How does a small protein grip a surface that is part exposed backbone and part greasy side chain? This site on Boletus edulis lectin offers a strand edge with hydrogen-bonding groups to satisfy, alongside nonpolar and charged residues from strands, loops and a helix.

The target sequence: TYSITLRVFQRNPGRGFFSIVEKTVFHYANGGTWSEAKGTHTLTMGGSGTSGVLRFMSDKGELITVAVGVHNYKRWCDVVTGLKPEETALVINPQYYNNGPRAYTREKQLAEYNVTSVVGTRFEVKYTVVEGNNLEANVIFS

The starting design, an 89-residue minibinder: MRIVTVRVGPDRIVSVNLDRPETIIRLPDLGAVARVRVGDAVRLSAPLPETGEGLSHELLPPVSEQTTAFVLRALLEAIERLAEAARRR

Backbone model:
Amino acid sequence: TYSITLRVFQRNPGRGFFSIVEKTVFHYANGGTWSEAKGTHTLTMGGSGTSGVLRFMSDKGELITVAVGVHNYKRWCDVVTGLKPEETALVINPQYYNNGPRAYTREKQLAEYNVTSVVGTRFEVKYTVVEGNNLEANVIFS
Amino acid sequence: MRIVTVRVGPDRIVSVNLDRPETIIRLPDLGAVARVRVGDAVRLSAPLPETGEGLSHELLPPVSEQTTAFVLRALLEAIERLAEAARRR
């Protein structure tokens, strides 16, 4: 069993406030679920090879996804920005698998990733507990 | 009455009534079943036929019919791809 607990920080309210509008799990053996407590979001996974995606939408309409998971027993993460409405989390999550266009990103097993969108919003995912079965990461909008 | 209908490929048309608490979508050609549960959120899930792998998705309020159509189409397409991958082994 693995868990990834995300804490979300929005340091730039002038660029828009982000809310989660979709949650997905692509699970491998024994499932996976998202849960929420005290402002944190935890993906609980039955084993390695599972991931989840959170889609965020700002009050100005900006759409992005944050992906986190475990691949070959190591965490990975990604952020995709500039999403169209039809590019839902359920479109994005499978793209990390089966030689999909984002599979190499999962395979890199990154402990952090950041990107600035074309409208100037900076997104960062950074694990603060990077090893073991109970992982933790910060998600920062700025 | 709020009904969302999507076409996935030439022969697959699927409808979900958002005013009903659950719709079960049977895909016997793919060996799969998808479930759509409607409450304050729209929850979709599909266990895959092989090893208990699966997809789940939660669409949070505010829920639009257009967004529900997008996610329903994406779910069905993902099931098709995963079922095809499983059969090639």
């Amino acid at each position: 069993t693995y868990s990834i607990t995300l804490r979300v920080f929005q340091r730039n309210p002038g660029r828009g406030f982000f809310s989660i509008v979709e949650k997905t799990v692509f699970h491998y053996a024994n499932g996976g679920t998202w849960s929420e407590a005290k402002g944190t979001h935890t993906l609980t996974m039955g084993g390695s090879g599972t991931s989840g995606v959170l889609r965020f939408m700002s009050d100005k309409g900006e759409l992005i996804t944050v992906a986190v998971g475990v691949h070959n027993y190591k965490r990975w993460c990604d952020v995709v920005t500039g999403l169209k409405p039809e590019e839902t989390a359920l479109v994005i999550n499978p793209q990390y698998y089966n030689n999909g266009p984002r599979a190499y990103t999962r395979e890199k097993q990154l402990a952090e990733y950041n990107v600035t969108s074309v409208v100037g919003t900076r997104f960062e995912v950074k694990y603060t507990v990077v090893e073991g079965n109970n992982l933790e990461a910060n998600v920062i909008f700025s | 009455m709020r009904i969302v209908t999507v076409r996935v490929g030439p022969d697959r048309i699927v409808s979900v009534n958002l005013d009903r608490p659950e719709t079960i979508i049977r895909l016997p050609d793919l060996g799969a079943v998808a479930r759509v549960r409607v409450g304050d959120a729209v929850r979709l899930s599909a266990p895959l036929p092989e090893t208990g792998e699966g997809l789940s998705h939660e669409l949070l309020p505010p829920v639009s019919e257009q967004t529900t159509a997008f996610v329903l189409r994406a779910l069905l397409e993902a099931i098709e791809r995963l079922a095809e991958a499983a059969r090639r082994r």

Every structure and binding effect described here is computed rather than measured. The binder lays a strand along target residues Val21 to His27 and rests a helix against target Leu90 and its surroundings. Each step edits the best design so far, called the reference, and is compared with it.

Q: Is binding impaired by changing binder Phe70 to Trp?

A: Yes, severely, in the prediction. On the binder helix, Phe70 touches target Pro85 and Glu86, while Trp keeps only Pro85. Binder Val71 and Ala74 lose target Thr88 and Leu90, although the strand gains packing on target Pro94 and Lys23. In this design, the larger ring may shift the helix. Phe stays.

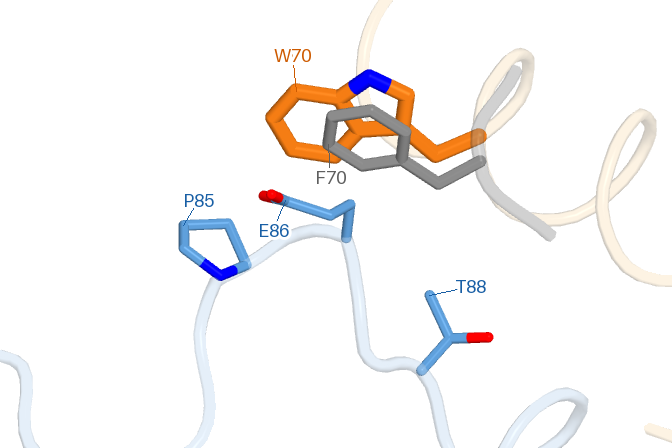
Phe70 to Trp, with the old side chain gray, the new one orange, and target Pro85, Glu86 and Thr88 blue. Each close-up shows one of several predicted models, with close polar atoms joined by dashes; the text follows the consensus of the predictions, so the two can differ.

Q: Does Gly54 to Leu make this a weaker binder?

A: Yes, it is predicted to be far weaker. Gly54, in the binder strand, pairs its backbone with target His27. With Leu, no reliable bound arrangement emerges. Perhaps this spot needs glycine's small size or flexibility, and Gly remains.

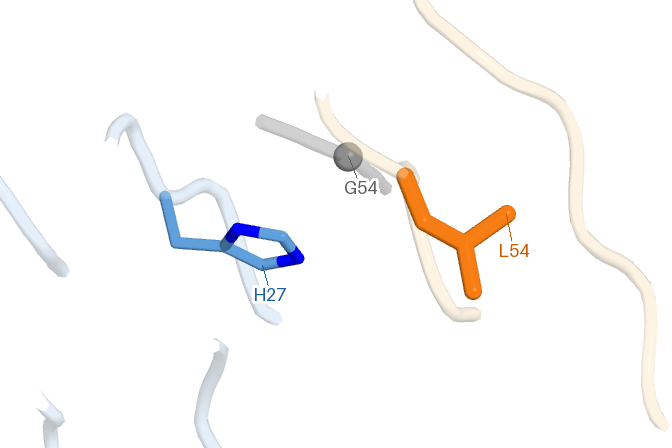
Gly54 to Leu beside target His27.

Q: Is Leu60 to Ser affinity-enhancing, affinity-reducing or neutral?

A: Strongly affinity-reducing, as modelled. Further along the strand, Leu60 lies against target Ile20 and Val21 and pairs its backbone with Val21. The Ser variant cannot be placed with confidence, plausibly because a small polar group covers that greasy patch poorly. The edit is dropped.

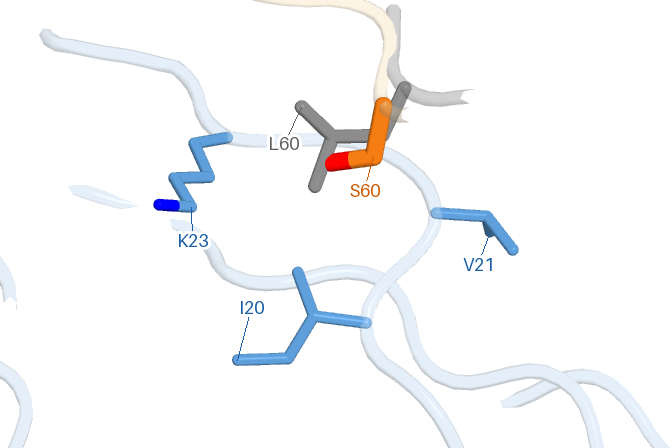
Leu60 to Ser near target Ile20, Val21 and Lys23.

Q: What does Leu60 to Trp mean for target engagement?

A: Much weaker engagement is expected, so Leu stays. The binder's position again becomes uncertain. Trp offers plenty of nonpolar surface, which suggests that target Ile20 and Val21 also call for a particular size or shape.

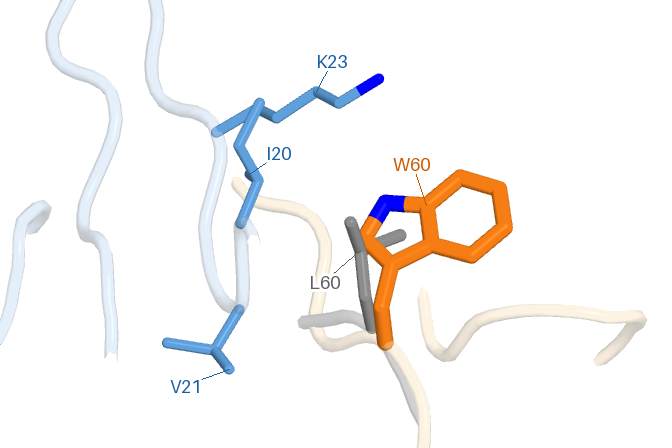
Leu60 to Trp near target Ile20, Val21 and Lys23.

Q: What's the binding verdict on Leu55 to Ile?

A: Favorable: much stronger predicted binding. Both side chains reach from the binder strand to target Phe26 and Leu90, while binder His57 switches from touching target Thr24 to hydrogen bonding with it. Isoleucine branches next to the backbone and favors strands, so it may steady the pairing, though the contacts hardly explain so large a gain. This becomes the reference.

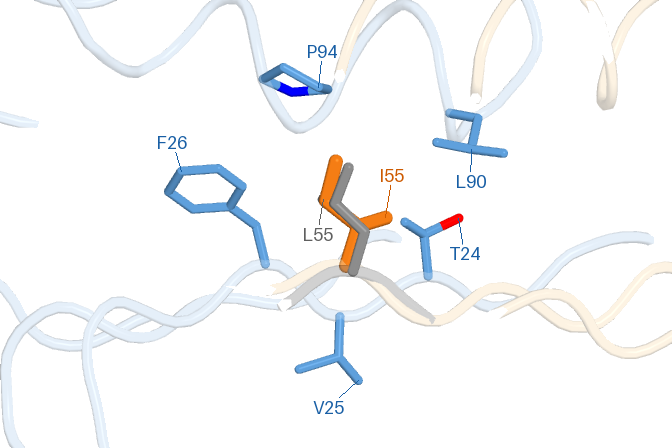
Leu55 to Ile among target Thr24, Val25, Phe26, Leu90 and Pro94.

Q: Is binding impaired by Glu53 to Leu?

A: No, it's predicted to be preserved. Either strand residue leans on target Tyr28, so that contact seems not to need a charge. With no clear gain, the reference keeps Glu.

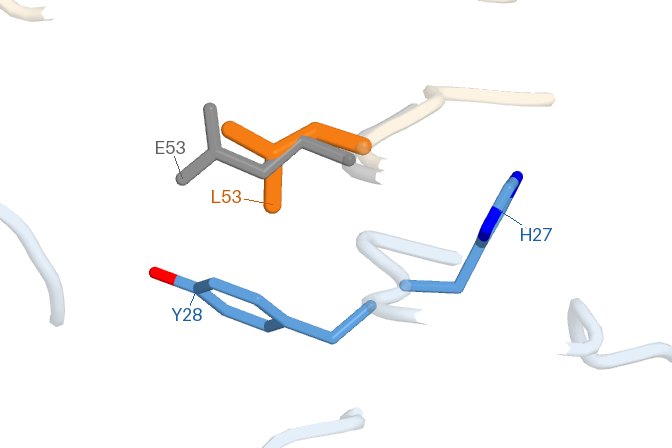
Glu53 to Leu beside target His27 and Tyr28.

Q: Does Leu60 to Tyr weaken the binder?

A: Yes, greatly, by the computation. Leucine's fit against target Ile20 and Val21 gives way to an uncertain placement. Like Trp, Tyr may be too bulky or rigid here, and it is discarded.

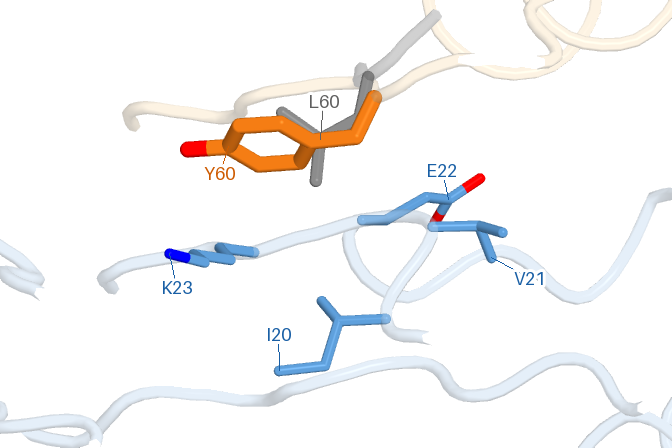
Leu60 to Tyr near target Ile20, Val21, Glu22 and Lys23.

Q: How should Ser56 to Thr be classified?

A: Neutral for predicted affinity. Both residues pair with target Val25 through the backbone, and the extra methyl group appears to add little. Ser is retained.

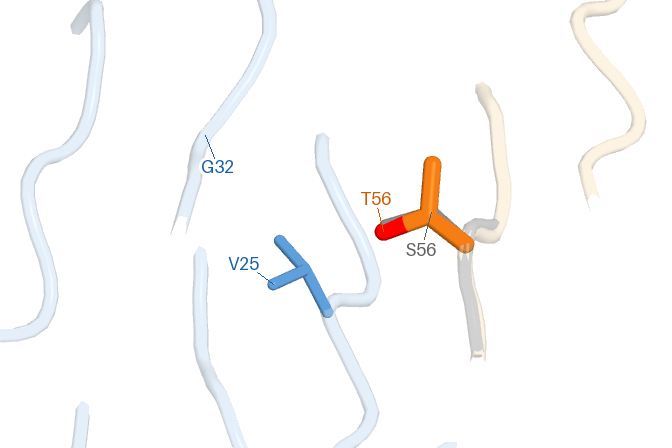
Ser56 to Thr with target Val25 and Gly32.

Q: What follows for engagement from Phe70 to Trp in the current reference?

A: Slightly stronger engagement is predicted, and Trp is carried forward. This time it keeps both target Pro85 and Glu86, with no contacts lost elsewhere. Only binder Ile55 distinguishes this from the earlier attempt, so the ring's effect seems to depend on how the rest of the interface sits.

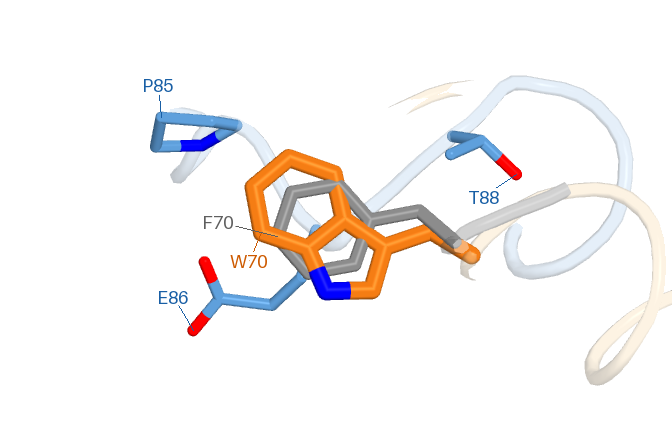
Phe70 to Trp beside target Pro85, Glu86 and Thr88.

Q: What's the verdict on Leu82 to Val together with Ala85 to Gln?

A: Unfavorable: weaker modelled binding. On the helix, Leu82 rests on target Phe26, whereas Val only grazes target Asn98. Gln85 turns alanine's faint contact with Asn98 into packing and a hydrogen bond to its backbone. Binder Gly52 also gains a backbone bond with target Ala29, and binder Glu53 reaches Phe26 and Asn98. Losing leucine's contact may outweigh these additions, but the edits' effects cannot be separated. Neither is kept.

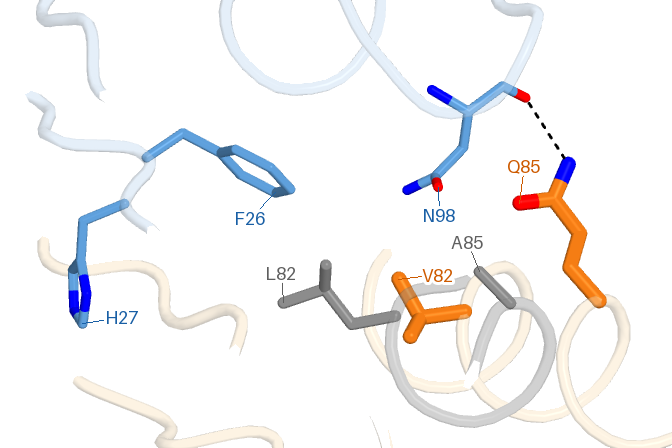
Leu82 to Val and Ala85 to Gln near target Phe26, His27 and Asn98.

Q: Is binding impaired by His57 to Leu?

A: Yes, the predicted loss is large. From the middle of the strand, His57 touches target Glu22 and Leu90 and hydrogen bonds to target Thr24. The Leu variant yields no trustworthy complex. Its forked, nonpolar side chain may fit this partly polar spot poorly. The reference stands.

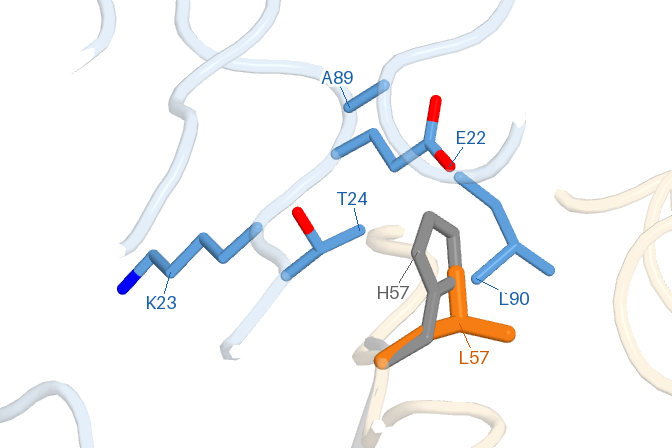
His57 to Leu among target Glu22, Lys23, Thr24, Ala89 and Leu90.

Q: Does Glu58 to Gly make a weaker binder?

A: Yes, far weaker as computed. Glu58 pairs its backbone with target Lys23, and with Gly the binding geometry is unresolved. Glycine can form the same backbone bonds, so the likelier problem is a floppier strand. Glu stays.

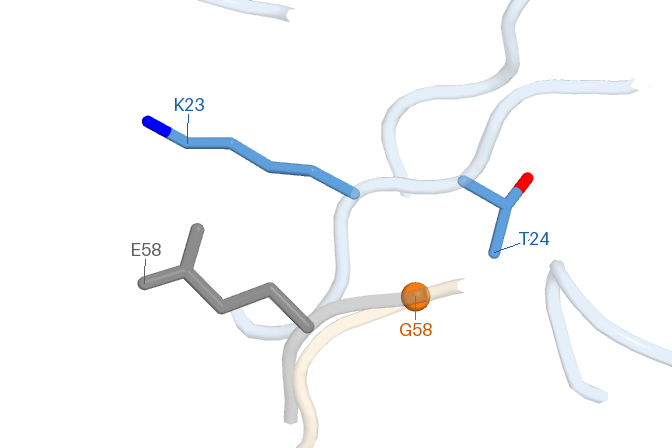
Glu58 to Gly beside target Lys23 and Thr24.

Q: Does Trp70 to Tyr count as enhancing, reducing or neutral?

A: Neutral, according to the prediction. Tyr lies against target Pro85 and Glu86 just as Trp does, suggesting that either ring serves. The reference keeps Trp.

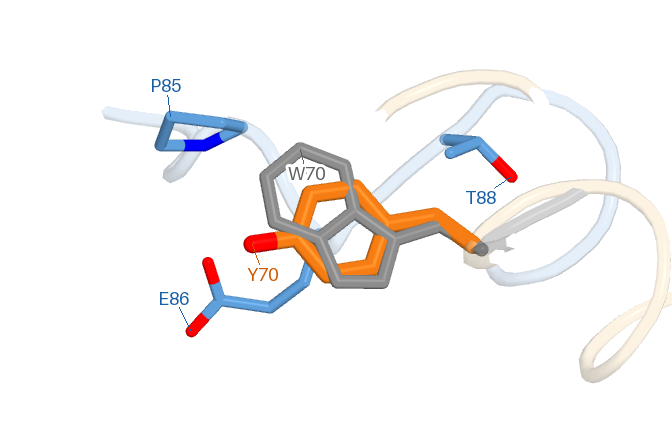
Trp70 to Tyr beside target Pro85, Glu86 and Thr88.

Q: How do His57 to Ala and Leu82 to Arg together affect engagement?

A: Slightly stronger engagement is expected. Ala57 keeps target Leu90 but gives up Glu22 and Thr24, while Arg82 leaves target Phe26 and just brushes Asn98. Meanwhile, binder Leu48 and Glu53 pick up Phe26, and binder Ile55 reaches target Pro94. This repacking may offset the losses, though neither edit can be credited alone. Histidine's hydrogen bond is apparently dispensable here, and both edits enter the reference.

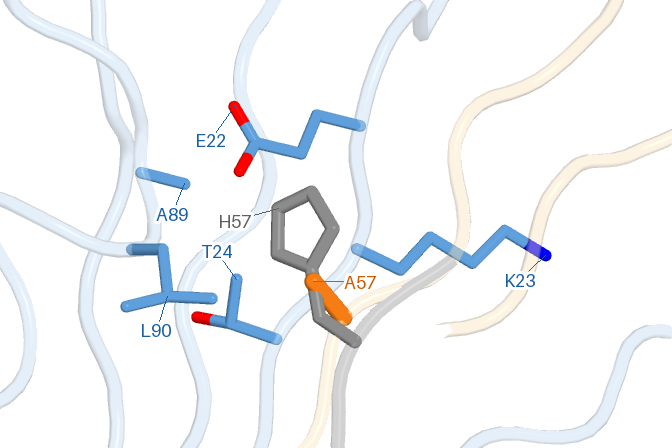
His57 to Ala among target Glu22, Lys23, Thr24, Ala89 and Leu90.

Q: What's the verdict on Leu48 to Phe plus Ile55 to Tyr?

A: Indifferent: no real change in predicted binding. On a neighboring binder strand, Phe48 loses leucine's contact with target Phe26. Tyr55 holds target Phe26 and Pro94 but releases Leu90. Elsewhere, binder Gly52 and Arg89 gain hydrogen bonds to target His27 and Asn98, respectively, and binder Ala78 meets Pro94. Gains and losses may cancel, and the pair is set aside.

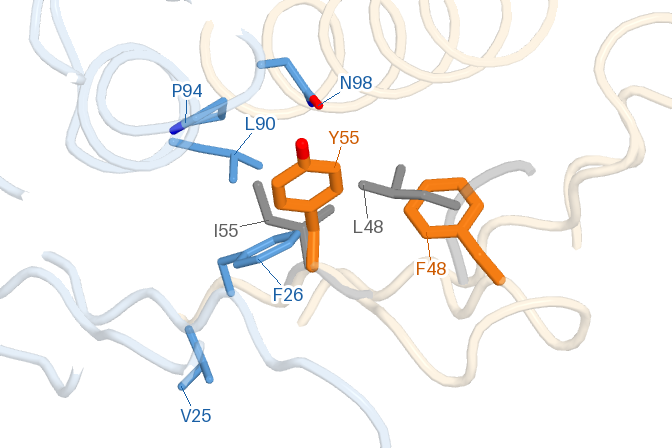
Ile55 to Tyr and Leu48 to Phe near target Val25, Phe26, Leu90, Pro94 and Asn98.

Q: Is binding impaired by Pro47 to Glu?

A: Not at all; it's predicted to be enhanced. Neither residue makes a lasting target contact from this neighboring strand. However, binder Arg82 now lies on target Phe26, which binder Leu48 and Glu53 vacate, and hydrogen bonds to the backbone of target His27. Binder Gly52 also bonds to His27. Removing proline's backbone constraint may let the interface settle differently. The edit is kept.

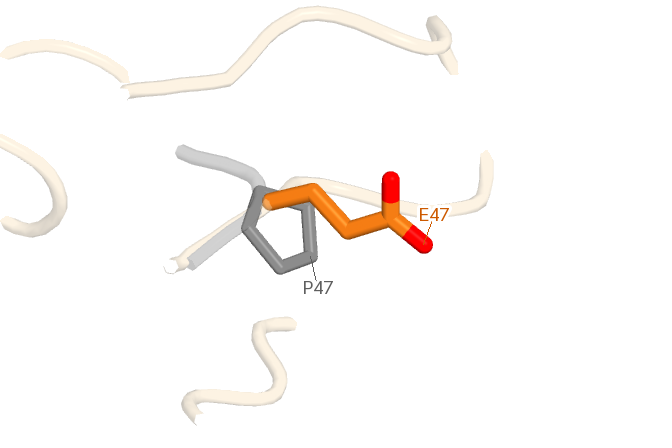
Pro47 to Glu, with no target residue close enough to be drawn.

That last reference is the best design overall, with a confidently modelled interface and far better predicted binding than the start. It carries Pro47 to Glu, Leu55 to Ile, His57 to Ala, Phe70 to Trp and Leu82 to Arg.

The final sequence: MRIVTVRVGPDRIVSVNLDRPETIIRLPDLGAVARVRVGDAVRLSAELPETGEGISAELLPPVSEQTTAWVLRALLEAIERRAEAARRR

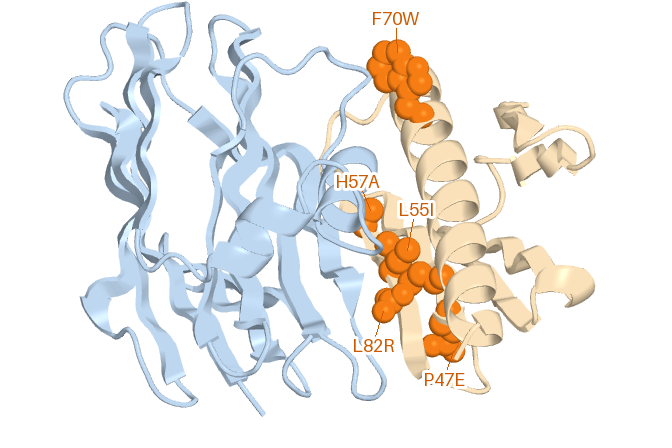
The final complex, with the target pale blue, the binder pale orange and side chains that differ from the start as orange spheres.

For this target, the predictions favor a steady binder strand whose positions 54, 56, 58 and 60 pair with the backbone of target His27, Val25, Lys23 and Val21. They favor Gly at 54, Ile at 55 against target Phe26 and Leu90, and Leu at 60 against target Ile20 and Val21. Position 53 tolerates Leu, and 56 tolerates Thr.

On the binder helix, the favored design covers target Leu90 with nonpolar residues at 71, 74 and 75, and sets an aromatic ring at 70 against target Pro85 and Glu86, with the best ring depending on context. Ala57 and Arg82 are modestly favored as a pair, and Glu is preferred to Pro at 47, away from direct contact. The predictions argue against Leu at 54 or 57, Gly at 58, Val82 combined with Gln85, and either a small polar residue or a large aromatic one at 60.